Biochemist: The target is the dinitrogenase iron-molybdenum cofactor biosynthesis protein from Methanohalophilus: MKICITSKNNTSDSEIETRFGRTPYFIIADTENGEFEAVGNPAAGATGGAGIQAAQEVAKMKADVLITGNVGPNAYEVLSTAGIEVVTTSGVSVKEAIEQYNNGTLGKVSGPTAKAHAGMGRGQGRGGKK

The starting nanobody, numbered sequentially along its chain, is: DVQLQASGGGSVQAGGSLRLSCVASQNVSDFIITGWYRQVPGSQRERVALILVNAPKYAGSVEGRFTISRDNAKNSIYLQMNNLKPEDSAVYYCRAIGDGKYWGQGTQVTVSS

Modelled complex:
Amino acid sequence: MKICITSKNNTSDSEIETRFGRTPYFIIADTENGEFEAVGNPAAGATGGAGIQAAQEVAKMKADVLITGNVGPNAYEVLSTAGIEVVTTSGVSVKEAIEQYNNGTLGKVSGPTAKAHAGMGRGQGRGGKK
Amino acid sequence: DVQLQASGGGSVQAGGSLRLSCVASQNVSDFIITGWYRQVPGSQRERVALILVNAPKYAGSVEGRFTISRDNAKNSIYLQMNNLKPEDSAVYYCRAIGDGKYWGQGTQVTVSS
């Protein structure tokens, strides 16, 4: 399983970056290969479409799970099409976010979120309860 | 630099048990991934069991027979190996991954039929 986390810095003690598209770093933890790496986000400096570009980078890394804070509708569509589970948290380190994910205490998202504090499933884009 | 000291290997007959220990020179809670790999001569090291922060993961061939655990107070990672089979014979290596990546020296496990 490969988990991608948006992060303000490049260490396990770094705080989660809640703004998905402009995150400075992606942290990658992979239990199949025993991997823990930080890579810079090439979309961080984009003049537009940073969310879509960041989502494409996450999909290119073949992440199974994305831990972040906010995901716009266009980014969410890319992530969802790639089969990536999106979960949200804020105010914690990368390590703490992984622990929360393992404990099942993170908010799961079935649609786009505009804000980290909006809670699970509260966005305008939370469509079809079908 | 982080040192990992593995021990507890040995020879045992099939059906027996062994417990591997790995002591780290720093807090094991600082690592994101800790666990055990094994290697037979001529093959690549294969994952046996890992802990991702607080969640254990096992190779299918050992699930239900092996248990990985961590004791933060002793800076140790353990592998309890029950119902051992000849195909479990290998050199076992502990591994720790965080901001740095480290291997311990191996400990030999030999299971005779």
């Amino acid at each position: 399983m490969k988990i991608c986390i948006t992060s303000k810095n490049n260490t396990s003690d770094s705080e989660i970056e809640t703004r998905f598209g402009r995150t400075p770093y992606f942290i990658i933890a992979d239990t199949e290969n025993g991997e823990f790496e930080a890579v810079g986000n090439p979309a961080a400096g984009a003049t537009g479409g940073a969310g879509i570009q960041a989502a494409q980078e996450v999909a290119k890394m073949k992440a199974d799970v994305l831990i972040t804070g906010n995901v716009g509708p266009n980014a969410y569509e890319v992530l969802s099409t790639a089969g990536i589970e999106v979960v949200t948290t804020s105010g914690v380190s990368v390590k703490e976010a992984i622990e929360q994910y393992n404990n099942g205490t993170l908010g799961k998202v079935s649609g786009p979120t505009a804000k980290a504090h909006a809670g699970m499933g509260r966005g305008q884009g939370r469509g079809g309860k079908k | 630099d982080v040192q990992l000291q593995a021990s507890g290997g040995g020879s045992v007959q099939a059906g027996g048990s062994l417990r591997l220990s790995c002591v780290a020179s720093q807090n094991v809670s600082d690592f994101i991934i800790t666990g055990w790999y094994r290697q037979v001569p001529g093959s690549q090291r294969e994952r046996v069991a890992l802990i991702l922060v607080n969640a254990p993961k096992y190779a299918g061939s050992v699930e239900g027979r092996f248990t990985i655990s961590r004791d933060n107070a002793k800076n140790s990672i353990y592998l309890q190996m029950n119902n051992l089979k000849p195909e479990d014979s290998a050199v076992y290596y502990c591994r720790a991954i965080g901001d740095g990546k480290y291997w311990g020296q191996g400990t030999q496990v030999t299971v005779s039929s």

Structural biologist: All the structures and binding effects here are computed, and would need experiments to confirm them.

Biochemist: Where does the I32→Y/A55→H mutant stand relative to the starting design?

Structural biologist: Far behind in predicted binding. The binder's I32, in CDR1, nestles against target S12, F36 and K95, while A55, in CDR2, touches target N102. The mutant has no reliably modelled pose. Tyrosine may be too bulky for that spot, but either mutation could be responsible.

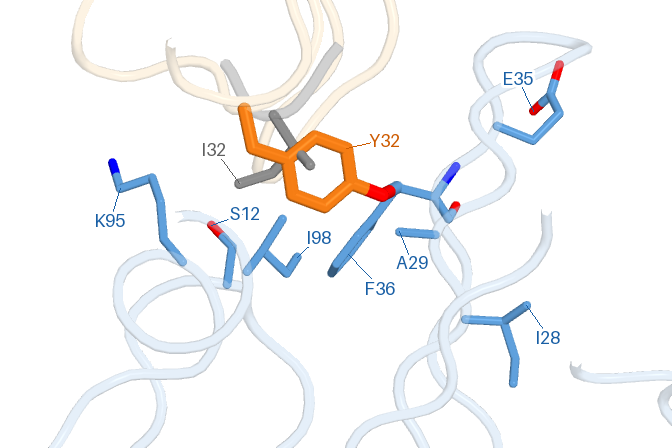
I32→Y near target S12, F36 and K95, with the old side chain gray, the new one orange and target residues blue. Dashes in these pictures mark polar contacts in a single prediction; some don't hold up in repeat predictions, and the text doesn't count them.

Biochemist: Is I33→R/N54→M an upgrade or a downgrade?

Structural biologist: A large predicted downgrade. Binder I33 lies against target G34 and E35, and binder N54 hydrogen-bonds to N102 and N103 on a target helix. Methionine cannot replace those amide bonds, which may matter, though the mutant's placement is too uncertain to tell.

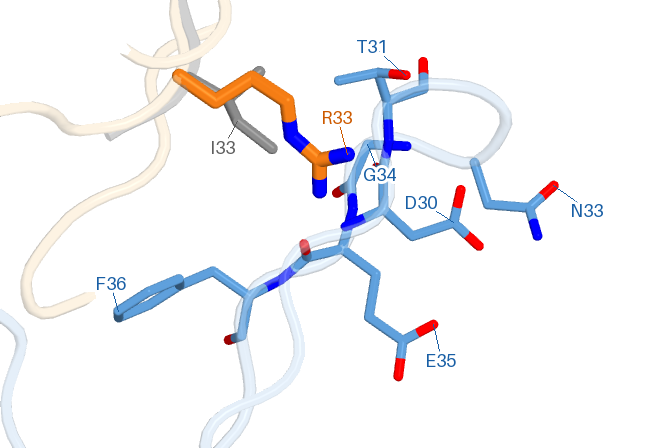
I33→R, overlaid on the earlier design's pose, beside target G34 and E35.

Biochemist: Should S29→P/N54→Y be avoided?

Structural biologist: Yes, computed binding drops sharply, and no dependable pose emerges. Binder S29 hydrogen-bonds through its backbone to target K95. Proline could distort that part of CDR1, while tyrosine may fit poorly where the compact N54 meets the target helix.

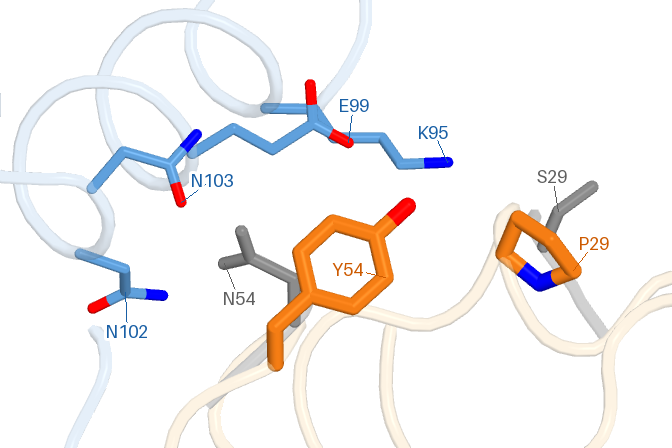
S29→P and N54→Y with target K95, E99, N102 and N103.

Biochemist: Imagine changing only A55→K/D99→N. How would affinity compare?

Structural biologist: Predicted affinity is higher, so both mutations carry forward. Binder K55 touches target N102, as alanine did. In CDR3, D99 rests on target T11 and hydrogen-bonds to the S12 backbone, whereas N99 only grazes target T11 and D13. Those contacts don't explain the gain. A more positive binder might simply suit this acidic surface.

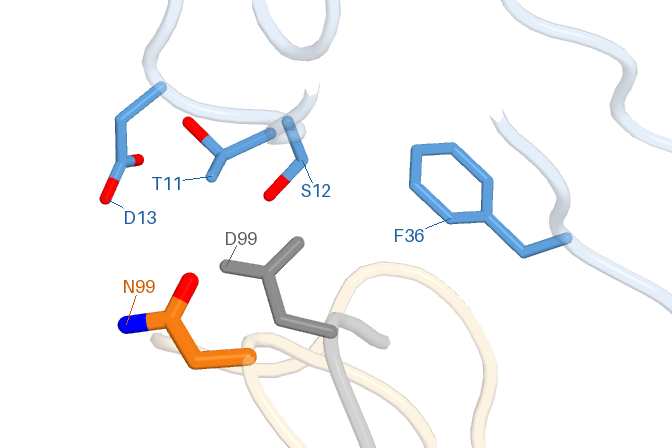
D99→N near target T11, S12 and D13.

Biochemist: Where does V53→D/K101→Y stand against the best design so far?

Structural biologist: Far behind, by prediction. Binder V53 sits against target K95, I98 and E99, while binder K101 bonds to the target's F36 backbone and forms a salt bridge with E37. The mutant can't be placed confidently, but aspartate would plausibly be unwelcome beside hydrophobic I98 and acidic E99, and tyrosine cannot keep the salt bridge.

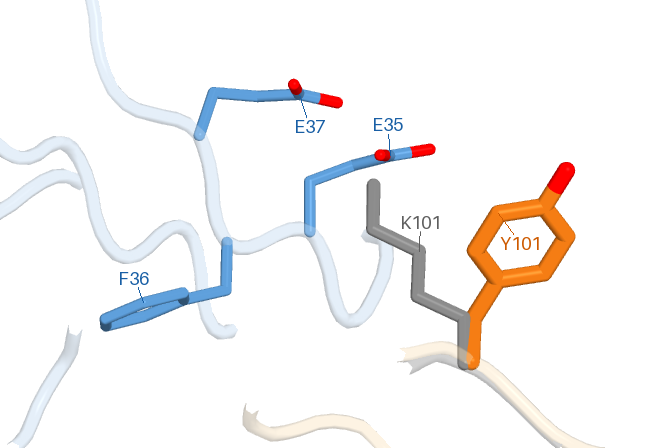
K101→Y, overlaid on the earlier design's pose, beside target E35, F36 and E37.

Biochemist: Is S29→L/R95→L a step up or down?

Structural biologist: A step down in modelled binding. Binder position 29 keeps its backbone bond to target K95, and binder position 95 only brushes target G34 with either side chain. The cost may be indirect: despite new hydrogen bonds to target G34, binder K101 loses its salt bridge to target E37, and framework R47 its bond to the target's E32 backbone.

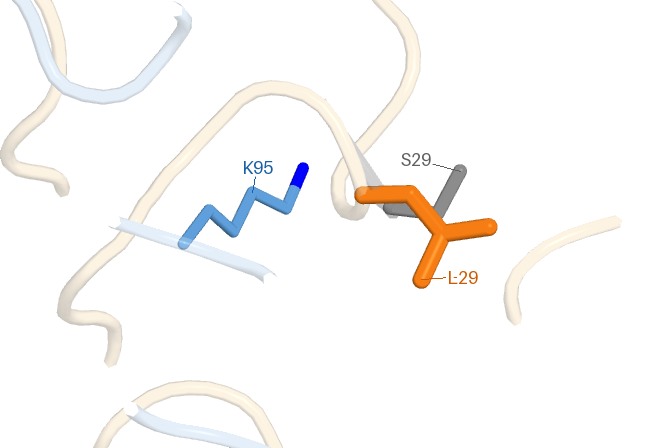
S29→L beside target K95.

Biochemist: Is K57→N/I97→T something to avoid?

Structural biologist: No, it boosts predicted binding, and both mutations stay. Binder I97 makes only glancing contact in the best design so far, whereas threonine's hydroxyl allows a hydrogen bond to the target's G34 backbone. Binder N99 also engages target T11 and the S12 backbone. Those gains may outweigh N57's lighter touch on target T31 and the loss of binder R47's hydrogen bond.

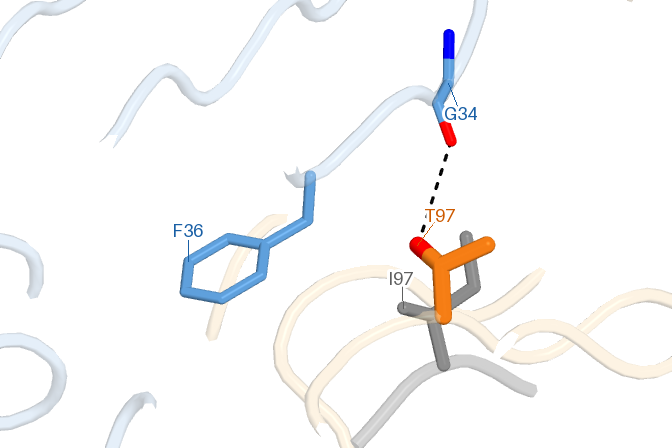
I97→T with target G34 and F36.

Biochemist: Suppose that design now carries L52→F/V53→Y. What happens to affinity?

Structural biologist: It is expected to be much lower. Binder L52 fits against target T31 and I98, with its backbone bonded to N102, and neighbouring V53 also meets that helix. Two aromatic rings probably overcrowd the patch, although there is no trustworthy pose to show it.

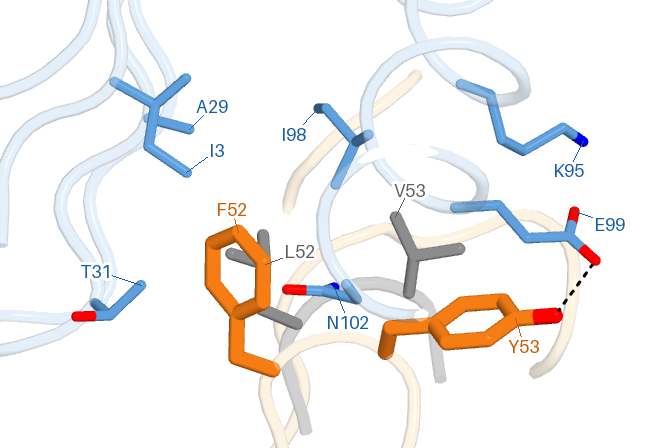
L52→F and V53→Y among target T31, K95, I98, E99 and N102.

Biochemist: How does L52→V/T97→F place against the best design so far?

Structural biologist: Far behind in the predictions, with no convincing pose. Valine may fall short of target I98, which leucine reaches. Phenylalanine adds bulk and lacks threonine's hydroxyl for bonding to target G34. Their effects can't be separated.

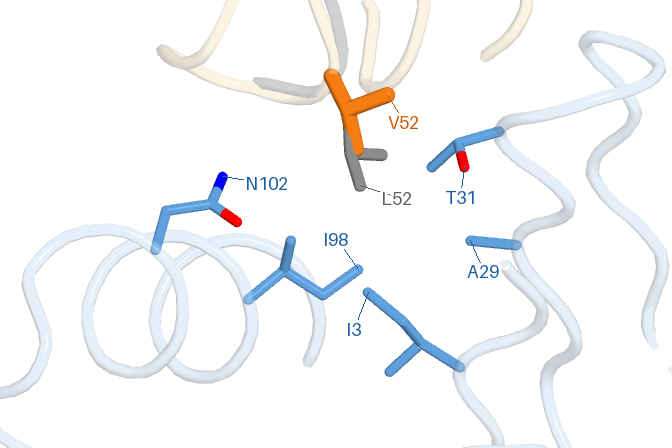
L52→V near target T31, I98 and N102.

Biochemist: Would L52→S/N57→S be an upgrade or a downgrade?

Structural biologist: A steep computed downgrade. Binder S52 retains the contact with target T31 and the backbone bond to N102, but loses I98. Binder position 57 still only skims target T31, and N99 lets go of target T11 and S12. I infer that leucine's hydrophobic reach matters.

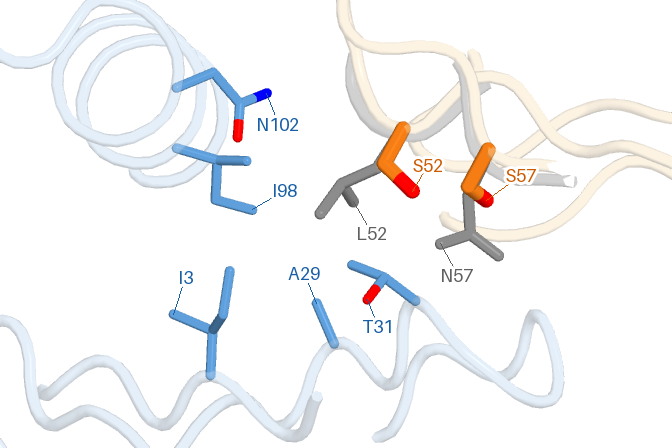
L52→S and N57→S with target T31, I98 and N102.

Biochemist: Should we steer clear of I33→A/R95→F?

Structural biologist: Yes, predicted binding falls. Binder A33 still touches target G34. However, binder R95 by now forms a salt bridge with target E35, and uncharged phenylalanine merely grazes target N33. Losing that charge pair is a plausible cause, though other contacts shift too, with binder I32 and N99 both releasing target S12.

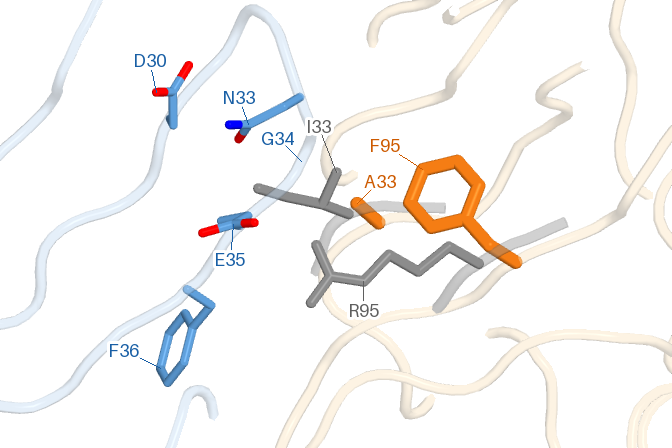
I33→A and R95→F beside target N33, G34 and E35.

Biochemist: Picture the best design so far with just I32→D/N57→K. How does affinity compare?

Structural biologist: Modelled affinity is roughly unchanged, and the mutations are not kept. Binder D32 preserves isoleucine's contact with target F36, while hydrogen-bonding to S12 and forming a salt bridge with K95. Binder K57 settles against target T31 again. Those gains may be offset as binder V53 loses target E99 and binder N99 loses target T11 and S12.

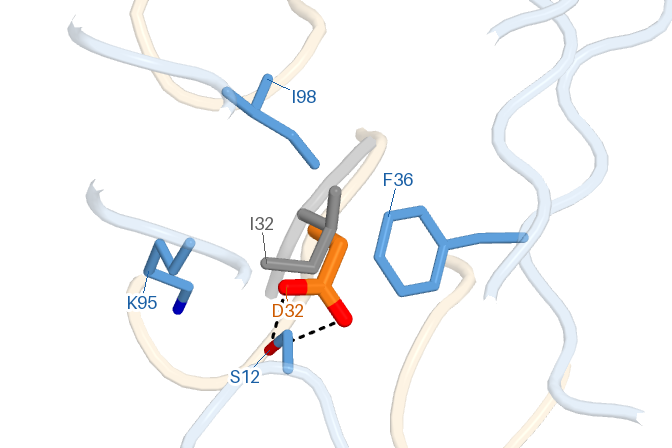
I32→D with target S12, F36 and K95.

Biochemist: Does N57→P/G98→N come out ahead or behind?

Structural biologist: Far behind in computed binding. Binder P57 gives up the faint contact with target T31, and N98, like glycine, scarcely reaches target F36. Such small changes don't account for the drop, though proline might strain the binder's backbone.

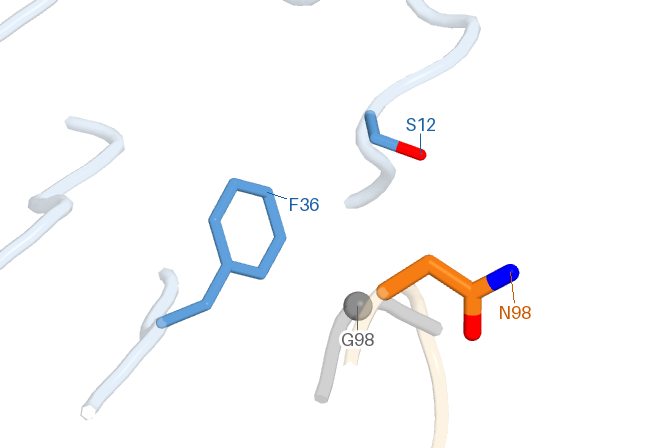
G98→N near target S12 and F36.

Biochemist: And N57→Y/G98→D, upgrade or downgrade?

Structural biologist: A predicted upgrade, and both mutations are kept. Where asparagine hardly meets target T31, binder Y57 lies against both M1 and T31. Binder D98 hydrogen-bonds to target S12, where glycine has no side chain to offer. Either could drive the gain, which comes even though binder T97 loses its bond to target G34, and K101 its salt bridge to target E37.

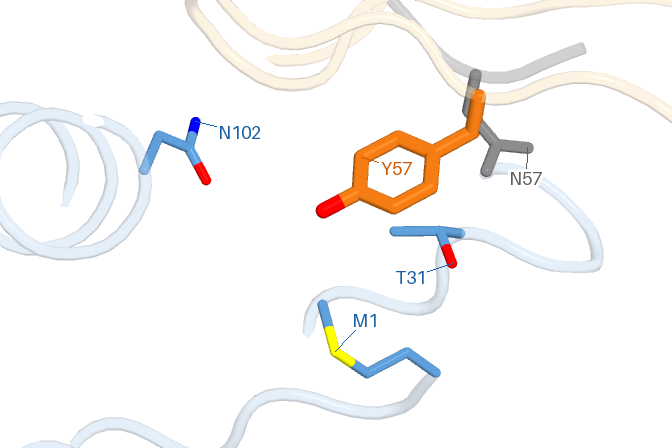
N57→Y with target M1, T31 and N102.

Biochemist: Should F31→T/R95→Y be avoided?

Structural biologist: Yes, binding is predicted to weaken. Binder position 31 only brushes target K95 either way. Binder R95, however, bonds to the target backbone at N33 and G34 and pairs with E35. Tyrosine holds on to G34 alone, which suggests that arginine's charge and multiple donors are missed.

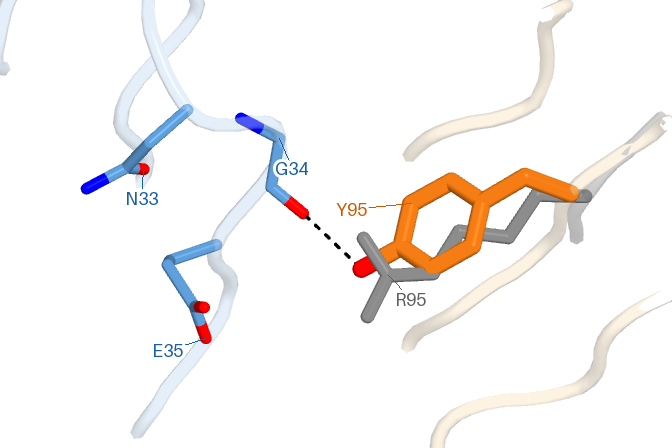
R95→Y beside target N33, G34 and E35.

Biochemist: Which design is best overall?

Structural biologist: The one carrying A55→K/K57→Y/I97→T/G98→D/D99→N relative to the start. It is predicted to bind far better, with a confidently modelled interface: DVQLQASGGGSVQAGGSLRLSCVASQNVSDFIITGWYRQVPGSQRERVALILVNKPYYAGSVEGRFTISRDNAKNSIYLQMNNLKPEDSAVYYCRATDNGKYWGQGTQVTVSS

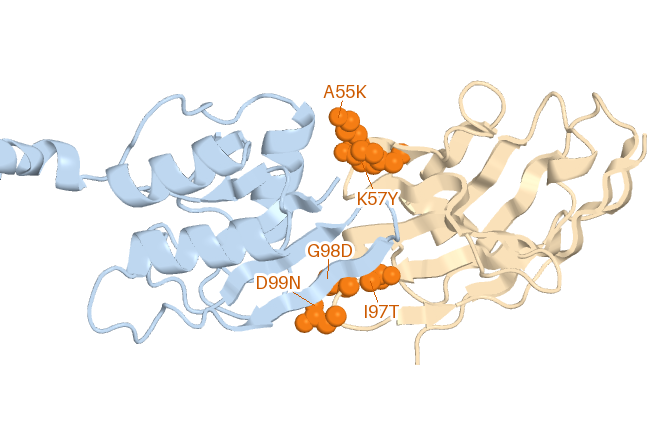
The final complex, with the target pale blue, the binder pale orange and side chains that differ from the start as orange spheres.

Biochemist: So what does this target want from a binder?

Structural biologist: Against the target's helix, the predictions favor medium-sized aliphatic side chains, binder L52 and V53, covering I98, and an amide at binder 54 bonding to target N102 and N103. Along the target's acidic stretch from E32 to E35, they favor positive hydrogen-bond donors: binder R95, supported by R47 and K101. Binder I32 covers target F36 and K95, though aspartate appears tolerable there.

Around that core, they favor binder Y57 against target M1 and T31, D98 bonding to target S12, and K55, T97 and N99. All these arrive in paired mutations, so none earns individual credit. With the same caution, the predictions argue against resizing binder L52, putting an acid or ring at 53, replacing N54 or R95, adding aromatic bulk at 32 or 97, and placing proline at 29 or 57.